Q: What surface does this minibinder cover on its target, large ribosomal subunit protein bL9 from Elusimicrobiota?

Target: MKVILRKDVKNLGMVGDIVEVKPGYGRNYLIPQGLAEVATEGAVKNWQLGAERRAKKIEAELKAAQAAASKLKDIVLTFTKSVNTEGVVFGSVNKADIYKALKELGHEIEKENIELNMPVKKLGETDVNIYFKPTVSAVIKVKIEPVVVEAK

Starting binder: MSEELKEILKKYNIRSSEDMRQLLYIASVKILKGEKDYGFDAFKSKEDFEKFYRLARKYLLEQQ

A: It covers a long helix and two flanking patches of strands and loops, one around target M14 and the other around Y131 and T135. Every structure and outcome here comes from computation, with no affinity measured.

Q: What happens with Y12F+L24S, in the binder's first and second helices?

A: Predicted binding is reduced. F12 keeps the tyrosine's packing and backbone hydrogen bond with target T135, but the small, polar S24 loses the leucine's contact with target M14. Binder N13 also loses its hydrogen bond to target S137. Lost hydrophobic packing is a plausible cause, though neither edit is tested alone.

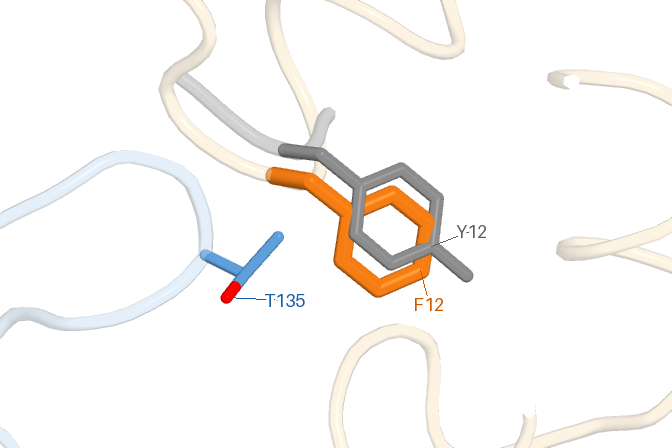
Y12F beside target T135, with the old side chain gray, the new one orange and target residues blue. The close-ups each come from a single predicted structure, whose polar contacts are dashed; only those that persist from model to model count as bonds in the text.

Q: And R15I+L23K, in the first loop and second helix?

A: Computed binding goes down sharply, and the complex cannot be placed reliably. In the parent sequence, R15 forms a salt bridge with target E115 and lies against Y131, while L23 touches target T135. Isoleucine cannot supply that charge and lysine adds one at a packing position, so either could be responsible.

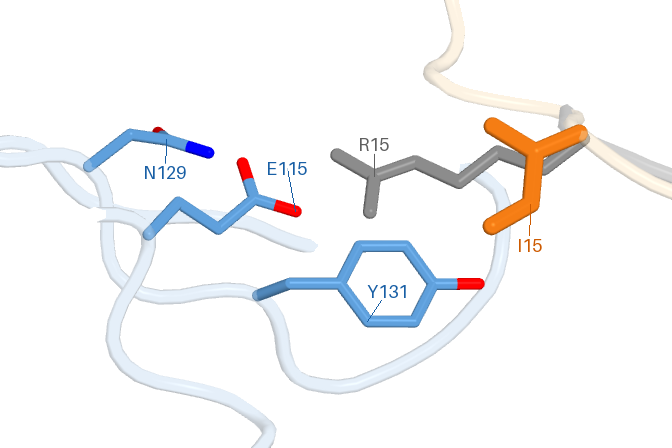
R15I, with the variant overlaid on the earlier pose, near target E115, N129 and Y131.

Q: How does Y12R+L60F fare, with the latter edit in the third helix?

A: It reduces predicted binding. R12 holds the backbone hydrogen bond to target T135 but no longer packs against it, perhaps because it lacks a flat ring. F60 touches target M14, as the leucine does. Either edit may contribute.

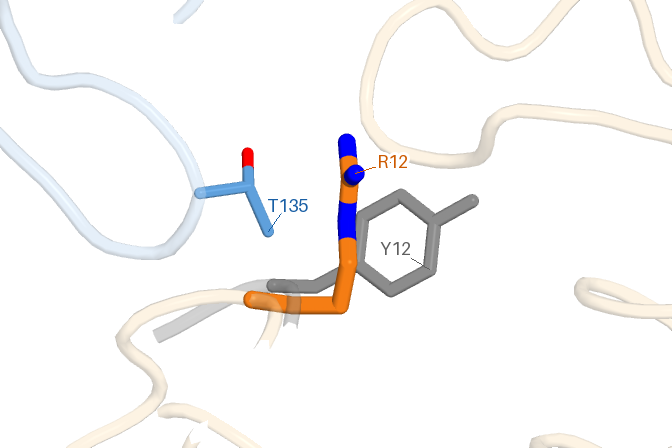
Y12R next to target T135.

Q: What about V29N, in the second helix, combined as V29N+L60F?

A: Computed binding goes up, and this candidate becomes the parent sequence. V29 rests against A51, E52 and A55 on the target helix; the more polar N29 keeps only A55. F60 still meets target M14. Binder Y25 shifts from target A51 to I58, and binder K33 gains a salt bridge with target E52, while also approaching the similarly charged K56. That rearrangement may explain the gain, but this comparison cannot separate the edits.

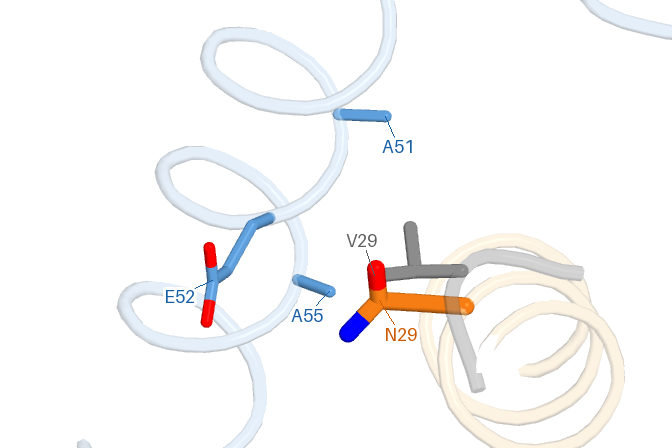
V29N facing target A51, E52 and A55.

Q: What does A42G do, in the loop after the second helix?

A: Predicted binding is reduced. The alanine's methyl group sits against target T135, whereas glycine only grazes T135 and Q66. Removing that small contact, and perhaps loosening the loop, seems to cost more than is gained as binder K33 moves away from target K56.

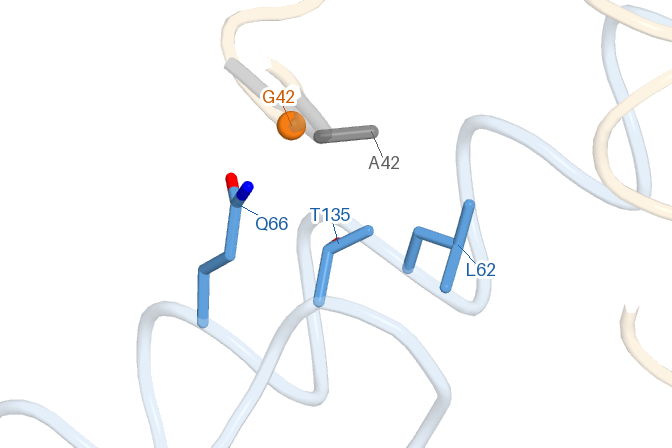
A42G with target L62, Q66 and T135.

Q: And D19Q, early in the second helix?

A: Computed binding goes down. Like the aspartate, Q19 touches target P134, and its longer, neutral side chain adds a hydrogen bond to target Y131. Binder N13 gains a backbone hydrogen bond to Y131 too. However, binder I14 and L23 both lose contact with target T135, and that packing may be worth more than the new bonds.

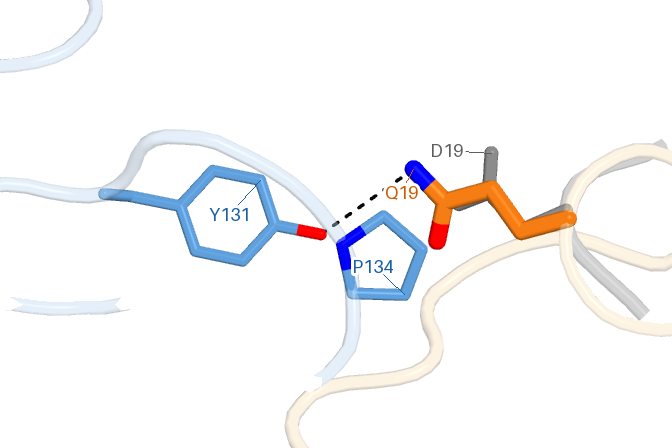
D19Q near target Y131 and P134.

Q: How does the pair of loop edits N13E+A42L turn out?

A: Predicted binding is greatly reduced. E13 preserves the asparagine's packing on target Y131 and hydrogen bond to S137, adding a backbone bond to Y131. L42 contacts target L62 in place of T135, and binder I14 and L23 also leave T135. Leucine may be too bulky for the alanine's spot, although the new charge at position 13 could matter too.

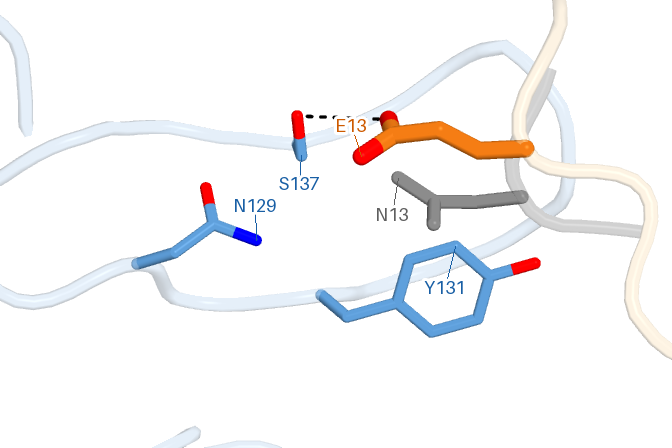
N13E among target N129, Y131 and S137.

Q: What comes of F40K, also in the second loop?

A: Computed binding goes down. Neither side chain makes lasting contact with the target, so the contacts do not explain this. The phenylalanine may support the binder's own fold.

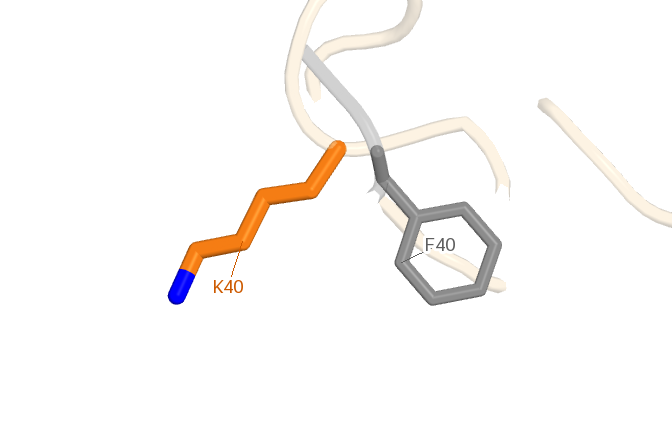
F40K, with no target residue close enough to draw.

Q: What about R21K+L61E, in the second and third helices?

A: The pair reduces predicted binding. K21 retains the arginine's salt bridge with target D8 and adds contact with M14. L61 lies against target G13 and M14; E61 keeps G13 and gains a backbone hydrogen bond with target N11, but loses M14 and brings negative charge near target D17. Repulsion and lost packing are plausible causes, though the edits are not separated.

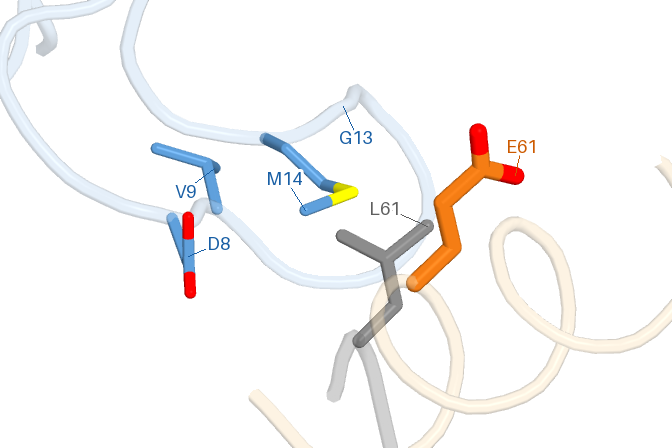
L61E with target D8, V9, G13 and M14.

Q: And D19Q+S28Q, both in the second helix?

A: Predicted binding is improved, making this the new parent sequence. S28 has no stable target contact, but the longer Q28 lies against target G16 and hydrogen-bonds to D17 and the backbone of V15. Binder N29 gains contact with target A51 and a hydrogen bond to the E52 backbone. Q19 again bonds to target Y131 and touches P134, with the same loss of T135 packing, and binder K30 loses its salt bridge to target E59.

Since D19Q alone reduces predicted binding on the same parent sequence, adding S28Q makes the difference, probably because its amide reaches polar groups that serine cannot.

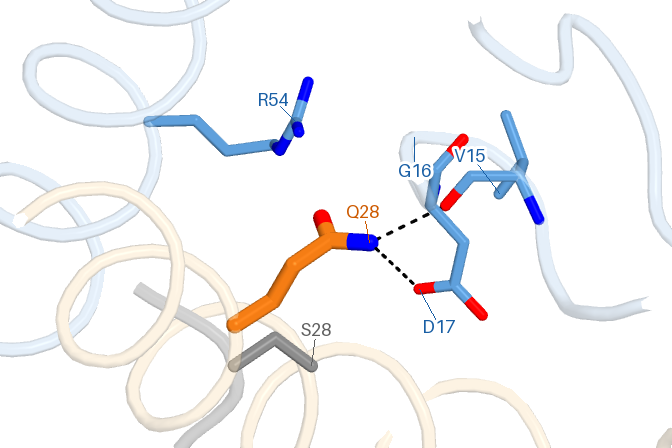
S28Q among target V15, G16, D17 and R54.

Q: What happens with R21N+L61Q?

A: Computed binding goes down steeply, leaving no dependable model of the complex. Asparagine lacks the length and charge for R21's salt bridge with target D8, and glutamine makes L61's contact site on target G13 and M14 more polar. Weakening both holds on this patch together may be too much.

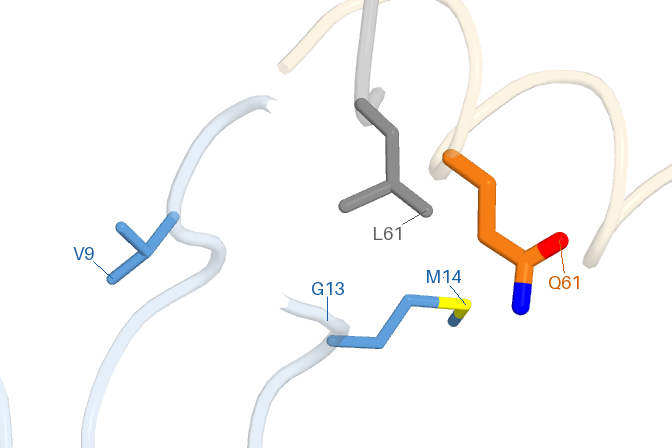
L61Q near target V9, G13 and M14.

Q: How about Q22L, in the second helix?

A: Predicted binding is reduced by a wide margin. Both side chains touch target I58, which would seem to suit leucine. Binder K30 regains its salt bridge to target E59, while binder N29 loses target A51 and binder L32 loses a backbone hydrogen bond to target Q48. The helix may sit differently, but these changes do not readily explain so large a drop.

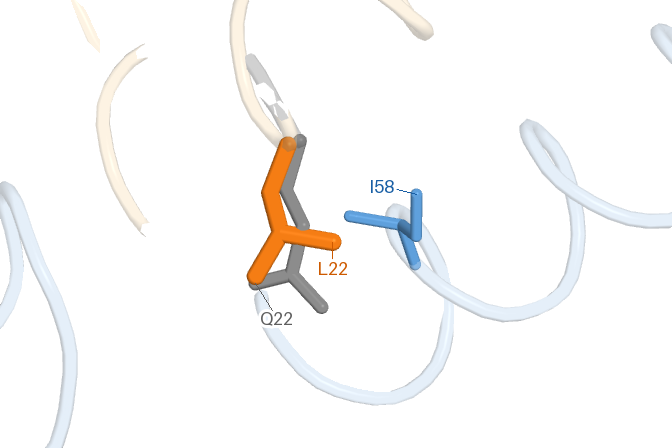
Q22L against target I58.

Q: And D41I, in the second loop?

A: Computed binding goes down a long way. D41 has no persistent target contact, while I41 meets target E59 and L62 and makes a backbone hydrogen bond to Q66. Binder N29 loses target A51, and binder Q64 loses target V9. The new contacts may pull the binder out of position, or the aspartate may help shape its loop.

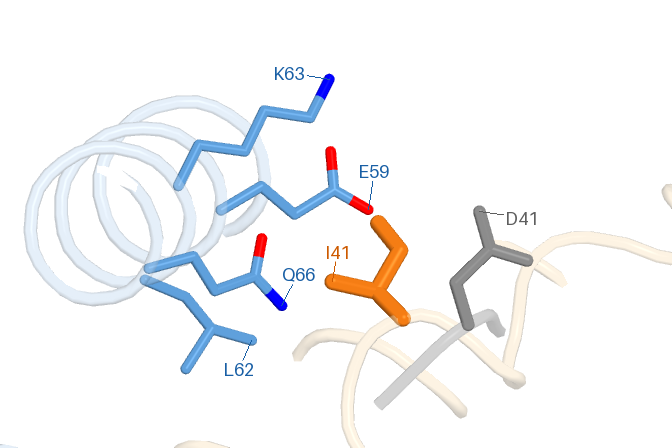
D41I with target E59, L62, K63 and Q66.

Q: What does F60L do, restoring the starting residue?

A: It improves predicted binding and is carried forward. F60 presses against target M14, whereas L60 only brushes M14 and D8. Binder Q28 gains a hydrogen bond to target R54 and binder L61 gains contact with target D8, though binder Q64 loses target V9. The smaller side chain may let its neighbors settle better. This also suggests that V29N drives the earlier paired gain, although the surrounding sequence now differs.

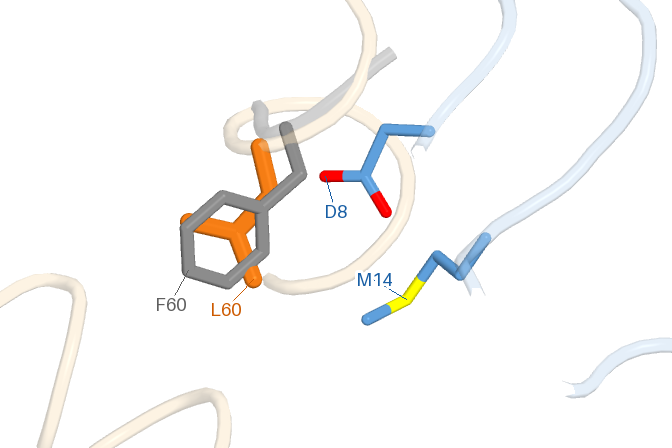
F60L beside target D8 and M14.

Q: How does N13F+Q28Y fare?

A: Predicted binding is strongly reduced. F13 keeps the packing and backbone hydrogen bond with target Y131, but can only touch S137, where asparagine hydrogen-bonds. Y28 contacts target G16 and bonds to its backbone, giving up the glutamine's bonds to V15, D17 and R54. Binder I14, L32 and Q64 lose target P134, I18 and K10, respectively. The rings probably fit these polar sites poorly, though their separate effects are unknown.

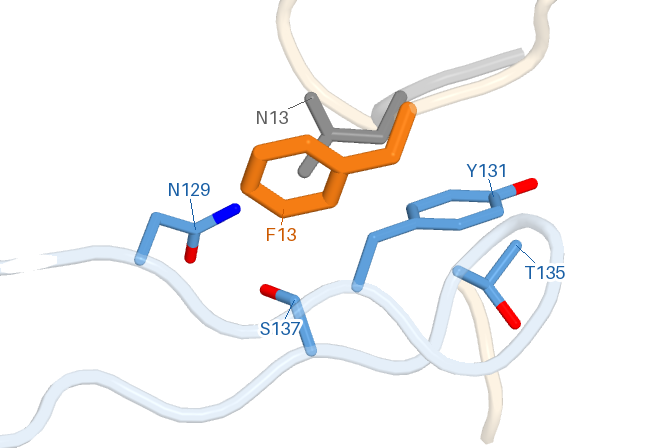
N13F among target N129, Y131, T135 and S137.

Q: And L24F+Q28I?

A: Computed binding goes down drastically, with no trustworthy placement of the binder. Isoleucine cannot make Q28's side-chain hydrogen bonds to target V15, D17 and R54, and phenylalanine may crowd target M14 where L24 fits. Either could account for it.

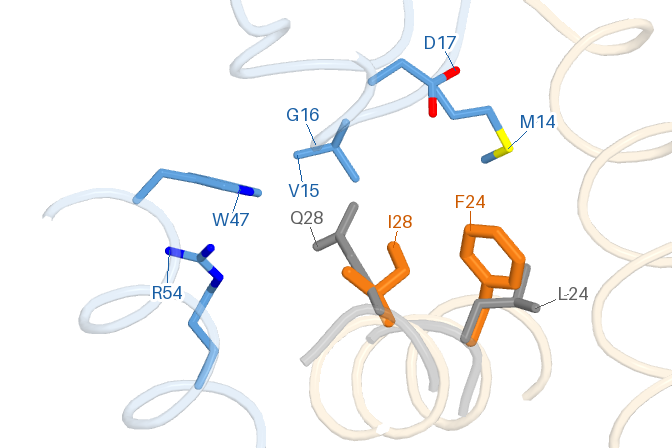
Q28I and L24F with target M14, V15, G16, D17, W47 and R54.

Q: Which design comes out best overall?

A: The one carrying D19Q+S28Q+V29N, with leucine restored at position 60. Its predicted binding is greatly improved over the start, and its interface is modelled with confidence.

Final binder: MSEELKEILKKYNIRSSEQMRQLLYIAQNKILKGEKDYGFDAFKSKEDFEKFYRLARKYLLEQQ

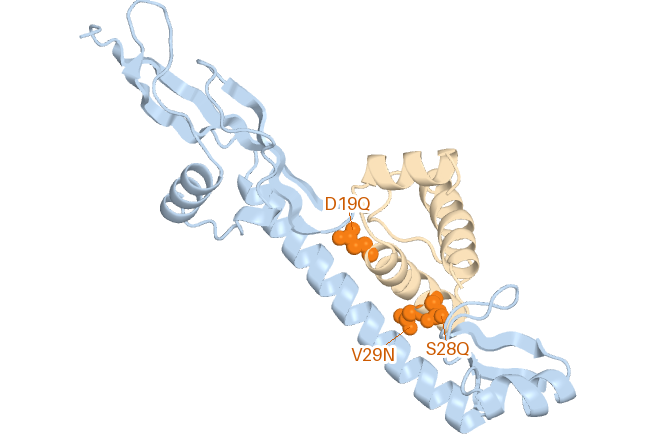
The whole final complex, with the target pale blue, the binder pale orange and side chains that differ from the start as orange spheres.

Q: What does this target want from a binder?

A: Around target M14, the predictions favor leucines at binder positions 24, 60 and 61, with arginines at 21 and 57 pairing with target D8 and D17. They favor glutamine at 28, bonding to target V15, D17 and R54. Along the target helix, Y25 and I26 supply packing, with the polar amides Q22 and N29 alongside.

At the other patch, the favored design has an aromatic residue at 12 and a small alanine at 42 against target T135, N13 bonding to target S137, and R15 pairing with target E115. Q19 is supported only in company with Q28, and several of the other preferences rest on paired edits or on modelled contacts alone.

The predictions argue against negative charge near target D17, replacing Q22 or Q28 with hydrophobic residues, and shrinking or enlarging A42. They also favor keeping binder F40 and D41, even though neither holds a steady contact with the target.